# Designing a nanobody against a secondary thiamine-phosphate synthase enzyme

The target is a eukaryotic secondary thiamine-phosphate synthase enzyme.

Target sequence: MAWVQRVVRIPAKKRGCHVITDEILKAVPELKDFEVGIANLFLQHTSASITINESWDSDVRPDVSDALDKLAPEDHKGEGLYRHDAEGTDDCPAHIKSTLVGCSLSVPVGRGKLMLGTWQGVWLCEHRDSASSRSIVVTLNGQLRPGAGGGAAAAAGAAASSGRG

Starting nanobody, numbered sequentially: QVKLEESGGGLVQAGGSLRLSCAASGRTFDLGGMGWFRQTPGKERELVAAIDFDDGYTHYADSVKGRFTISRDNAKSTVYLQMNSLKPEDTAVYYCAAKDSADNKEYWGPGTQVTVSS

All structures and outcomes here are computed predictions, untested by experiment.

## The loops around target W56

The first mutant is G32K/G33S/A97G. Binder G32 grazes target T118, G33 grazes target W56, T118 and W119, and A97 rests against target W56. By the model's reckoning, it binds more weakly than the starting design, which remains the incumbent. No reliable pose emerges to explain why.

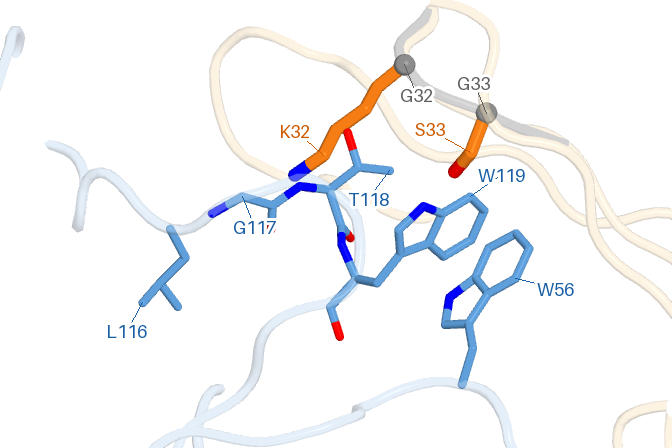
G32K and G33S overlaid on the earlier pose near target W56, T118 and W119, with old side chains gray, new ones orange and target residues blue. Each close-up shows one of several predicted models, with close polar atoms joined by dashes; the text counts only contacts that most of the models share.

G33P/A98I/N104Y changes two residues that skim target W56, plus N104, which hydrogen-bonds to the target L114 backbone. The short version: binding is predicted to worsen. The pose is again uncertain; proline may distort the loop.

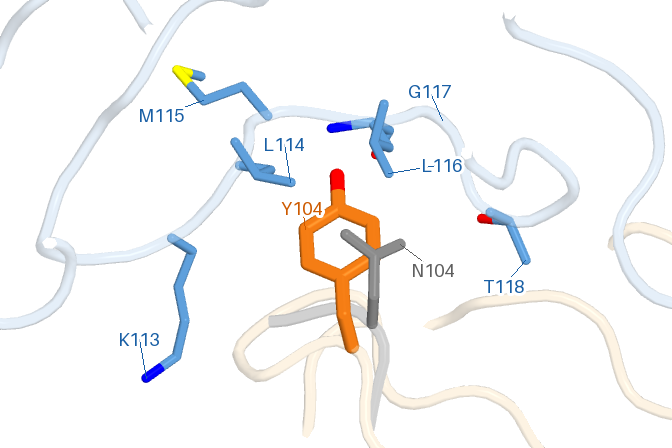
N104Y overlaid on the earlier pose near target L114 and L116.

G33A/K99R/D103N alters the same glycine, K99, which hydrogen-bonds to target S55 and T118, and D103, which touches target K113. The mutations seem to hurt predicted binding. All three mutants so far replace G33 and lack a dependable pose, hinting that glycine matters there.

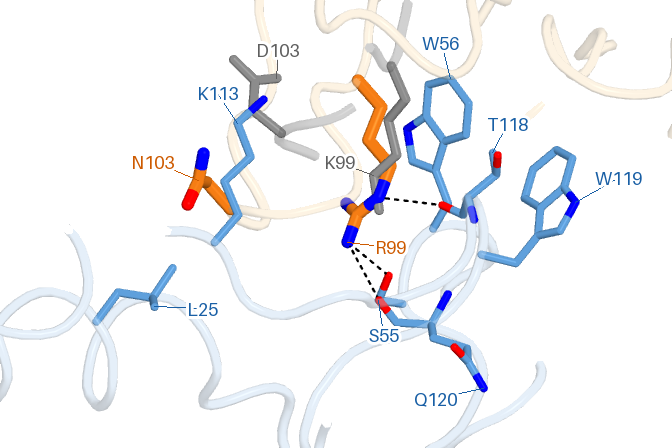
K99R and D103N near target S55, W56 and K113.

## CDR3 and the target's 111–119 loop

In F53L/A102W/E106N, binder F53 has no steady contact, A102 brushes target K113, and E106 hydrogen-bonds to target W56. In predicted binding, this is an improvement, and it becomes the incumbent. W102 lies against target R111 and K113, N106 keeps the hydrogen bond, and L53 remains uninvolved. The broad indole ring plausibly suits those long, basic target side chains.

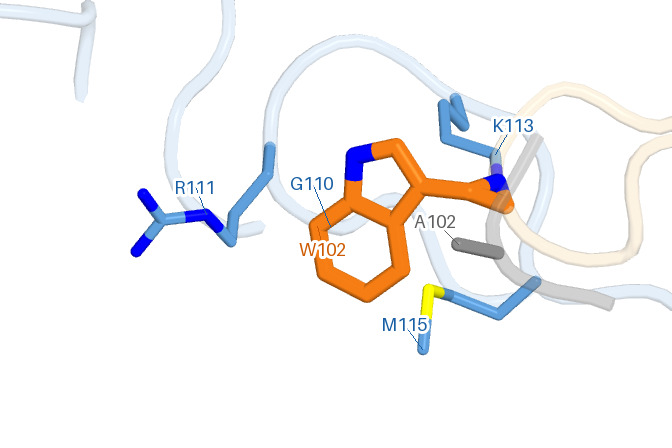
A102W beside target R111 and K113.

In G32N/D52E/N104H, G32 grazes target T118, D52 hydrogen-bonds to target W119, and N104 now touches target L116 and bonds to the target backbone at G117 and Q120. The model rates this a stronger binder, and it takes over. In a shifted pose, N32 meets target T118, E52 bonds to target T118 and W119, and H104 nestles against target T21, L25, L114 and L116. A ring probably covers this largely nonpolar patch better than an amide.

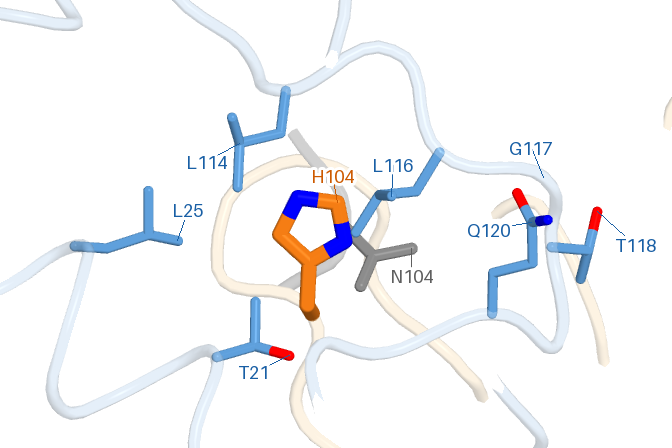
N104H among target T21, L25, L114 and L116.

## Around target T118 and W119

N32I/K99R/D103T replaces N32, against target T118; K99, bonded to target S55; and D103, lightly touching target D22 and L25. In short, much worse binding is expected. I32 and R99 both hydrogen-bond to target T118, but T103 stays peripheral and binder H104 loses target T21 and L25. That lost packing may outweigh the new bonds.

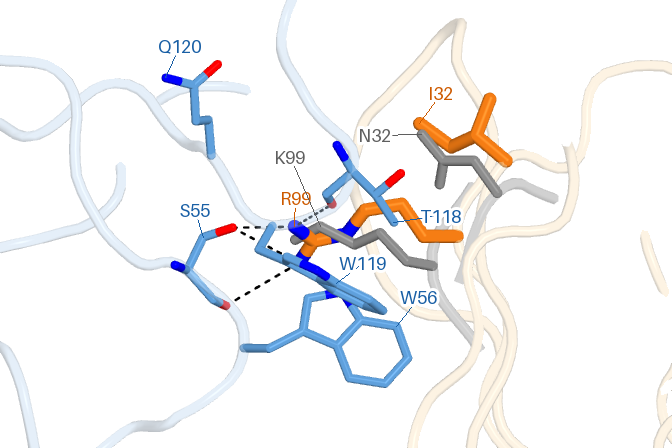
K99R and N32I near target S55, W56 and T118.

E52D/D103T/H104Y changes E52, bonded to target T118 and W119, the peripheral D103, and H104 on the nonpolar patch. This appears to hurt modelled binding. D52 loses target W119, Y104 packs against target T21 alone, and binder K105 loses its salt bridge to target D22. Any of these losses could contribute.

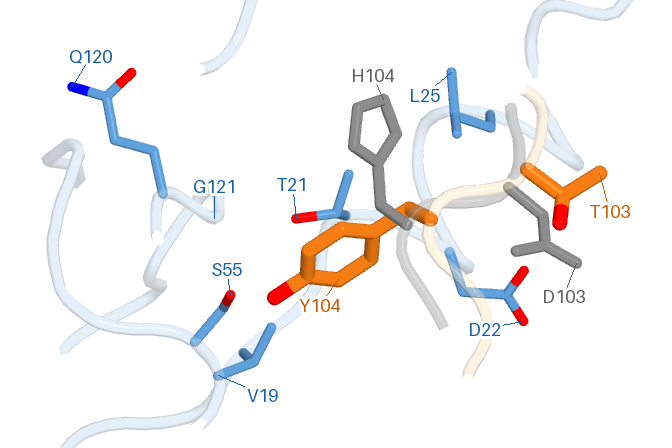
H104Y and D103T near target T21, D22 and L25.

In I51R/E52D/W102Y, I51 skims target W119, E52 bridges target T118 and W119, and W102 covers target K32, G112 and K113. Predicted binding takes a step backward. R51 adds no contact, D52 holds only target T118, and Y102 only target K113. The smaller side chains at 52 and 102 may cover too little surface here.

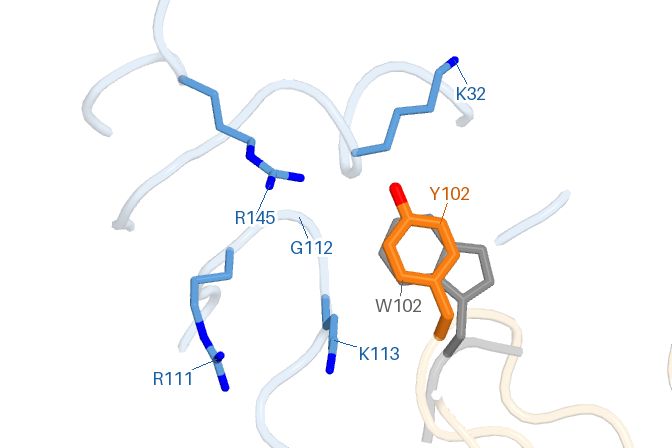
W102Y near target K32, G112 and K113.

E52D/D54R/K99R alters that bridging glutamate, D54, which lacks a steady partner, and K99, which contacts target S55, W56 and T118. By the model's reckoning, it is a stronger binder and the new incumbent. D52 and R54 both hydrogen-bond to target T118. R99 bonds to the target backbone at S55, T118 and Q120 while lying against target W56 and W119, as suits its flat, hydrogen-donating guanidinium group. E52D and K99R also appear in losing mutants, so their value may depend on the accompanying mutations.

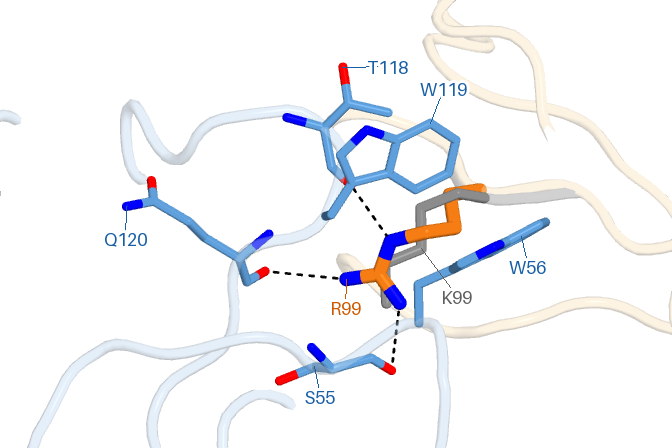
K99R among target S55, W56, T118, W119 and Q120.

G33R/R99W/S101Y replaces that arginine, G33 beside target T118 and W119, and S101, hydrogen-bonded to target K113. The short version: far worse predicted binding. No trustworthy pose results, though three bulky replacements could plausibly crowd the interface.

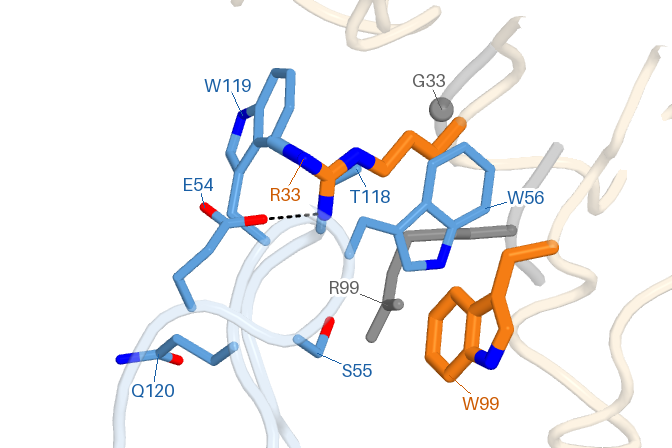
R99W and G33R near target W56, T118 and W119.

## The target's leucine patch and its neighbors

In L31I/N32I/H104Y, L31 has no lasting contact, N32 meets target T118, and H104 touches target T21 and L116 and bonds to the target L114 backbone. The mutations seem to help computed binding and are carried forward. I31 stays uninvolved, I32 rests on target T118, and Y104 packs against target T21, L114 and L116, bonding to both leucines' backbones. Tyrosine's mix of ring surface and polarity probably suits this site, although H104Y makes fewer contacts in the earlier mutant carrying D103T.

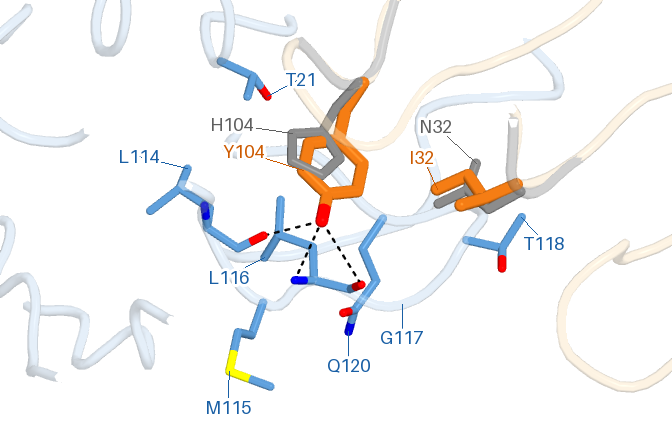
H104Y and N32I near target T21, L114, L116 and T118.

R99W/D103S/N106D changes R99, anchored to the target backbone; D103, near the like-charged target D22; and N106, bonded to the target W56 backbone. In predicted binding, it is a large step backward. The nanobody sits differently, with W99 on target W56 and T118, S103 grazing target K113, and D106 salt-bridging that lysine. Tryptophan apparently cannot reproduce arginine's hydrogen-bond network.

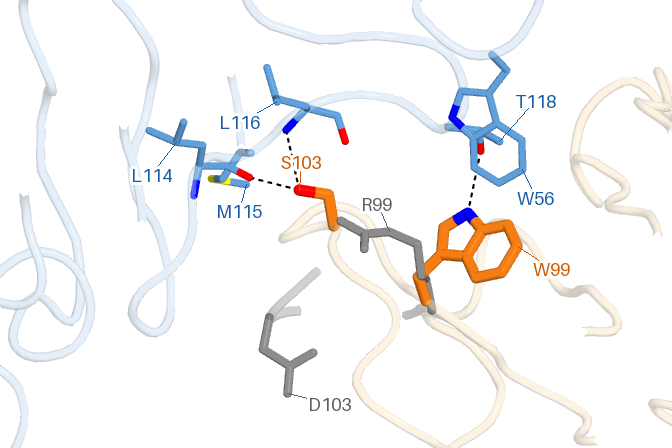
R99W and D103S near target W56 and T118, with the old binder overlaid on the new pose.

W102Y/D103S/Y104I replaces W102, on target G112 and K113, the same aspartate, and Y104 on the target leucines. The model finds it a far weaker binder. Y102 keeps only target K113, S103 brushes target T21, and I104 touches target D22 instead of the leucines. Shrinking both aromatic residues probably sacrifices important packing.

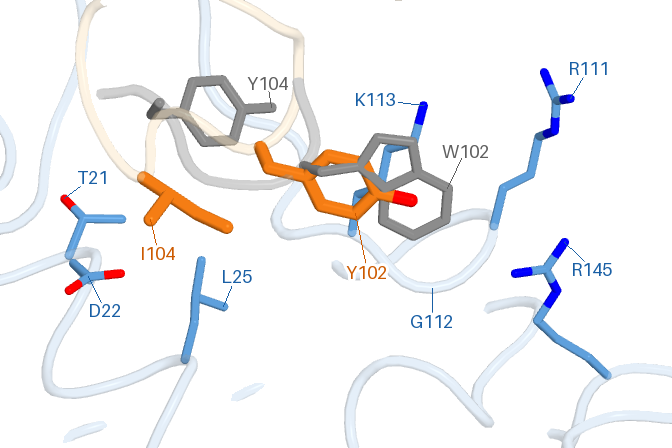
Y104I and W102Y near target T21, D22 and K113.

In I32S/G35Q/I51T, I32 rests on target T118, G35 skims target W56, and I51 skims target W119. In brief, binding is predicted to be much worse. The model cannot place the nanobody reliably; glutamine crowding target W56 is one possible cause.

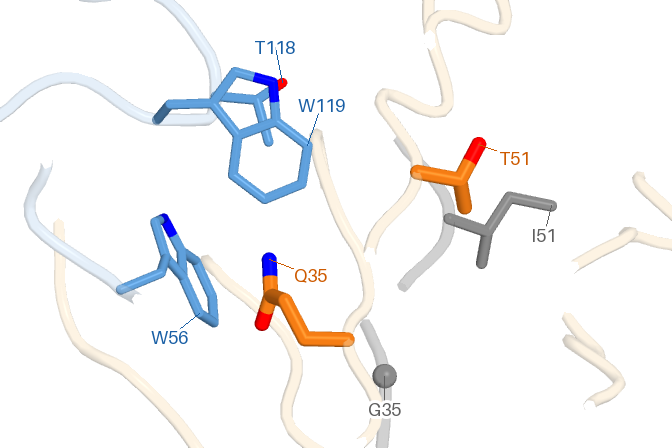
G35Q and I51T near target W56, T118 and W119.

## CDR3 from target W56 to K113

R99W/W102Y/Y104I changes the residues lying on target W56, K113 and the leucine patch, respectively. It seems to hurt predicted binding badly. The pose shifts: W99 meets target W56 and T118, Y102 moves to target G110, R111 and M115, and I104 finds no steady partner. Binder F37 also leaves target W56, suggesting that these CDR3 residues help position the framework.

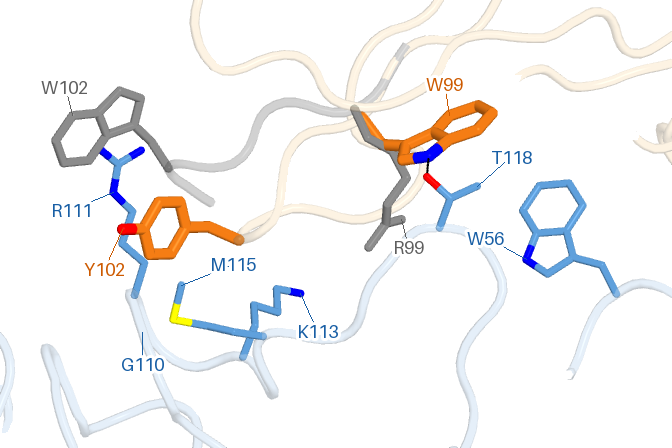
W102Y and R99W near target W56, R111 and M115, with the old binder overlaid on the new pose.

R99E/S101W/Y104N replaces S101, bonded to target K113, and the backbone-binding R99 and Y104. For modelled binding, this is a major setback. In a shifted pose, E99 contacts target W56, T118 and W119, W101 covers target K113 and M115, and N104 bonds to target L114 without packing on the leucines. The new contacts apparently cannot replace arginine's network and tyrosine's ring.

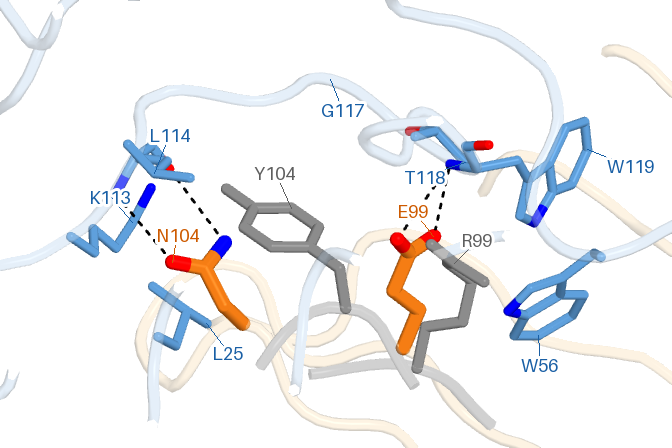
R99E and Y104N near target W56, L114 and W119.

In G33R/A98H/Y104D, G33 grazes target T118 and W119, A98 grazes target W56, and Y104 covers the leucine patch. By the model's reckoning, it binds far more weakly. No credible pose emerges, as with every G33 replacement; placing a charge on nonpolar surface may add to the cost.

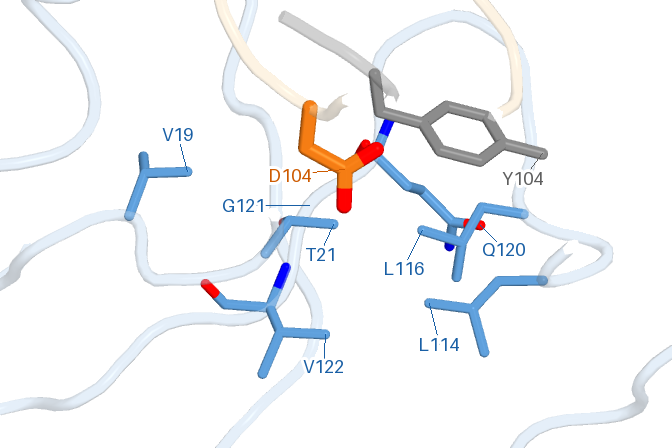
Y104D overlaid on the earlier pose near target T21, L114 and L116.

I32A/W102V/D103T alters I32 on target T118, W102 on target G112 and K113, and D103 near target D22. The short version: much worse binding is expected. A32 still touches target T118, V102 keeps only target K113, and T103 brushes target T21 and L25. Binder R54 and S101 lose hydrogen bonds and Y104 loses packing on target L114, suggesting a wider loosening.

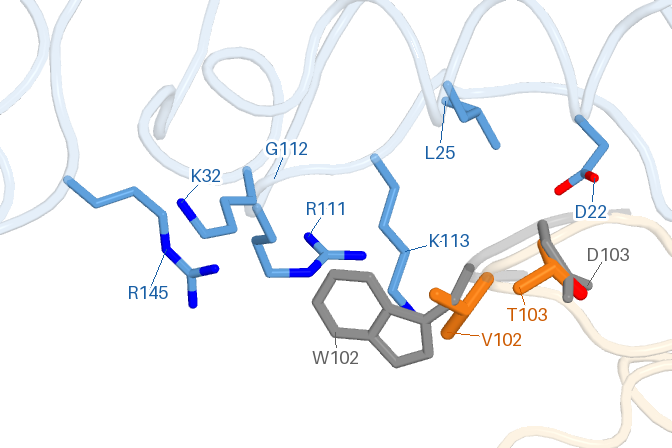
W102V and D103T near target D22, G112 and K113.

## What the target wants

The best design overall is the incumbent produced by L31I/N32I/H104Y. Relative to the start it carries L31I/G32I/F53L/D54R/K99R/A102W/N104Y/E106N, and it is predicted to bind far better, with a confidently modelled interface.

Final sequence: QVKLEESGGGLVQAGGSLRLSCAASGRTFDIIGMGWFRQTPGKERELVAAIDLRDGYTHYADSVKGRFTISRDNAKSTVYLQMNSLKPEDTAVYYCAARDSWDYKNYWGPGTQVTVSS

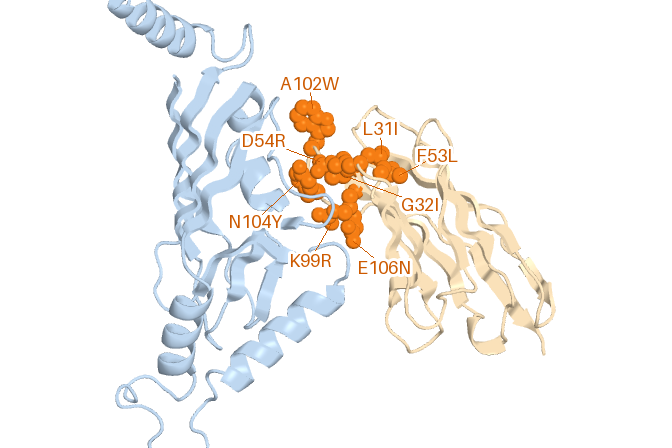
The final complex, with the target pale blue, the binder pale orange and side chains that differ from the start as orange spheres.

The predictions favor surrounding target W56 with nonpolar binder residues F37, L47, A50 and A97, with N106 alongside. In CDR3 they favor arginine at 99 to bond with the target backbone, tryptophan at 102 against target G112 and K113, and tyrosine at 104 over target T21, L114 and L116. Binder I32 and D52 meet target T118, while R54 bonds to the target L116 backbone. Because the mutations come in groups, each individual preference is an inference.

The predictions disfavor replacing binder G33, exchanging R99 for tryptophan or glutamate, and shrinking W102 or Y104. Every mutant that replaces binder D103 also fares worse, despite that residue's eventual closeness to the like-charged target D22. Its contacts do not explain this, but keeping the aspartate is the better-supported choice.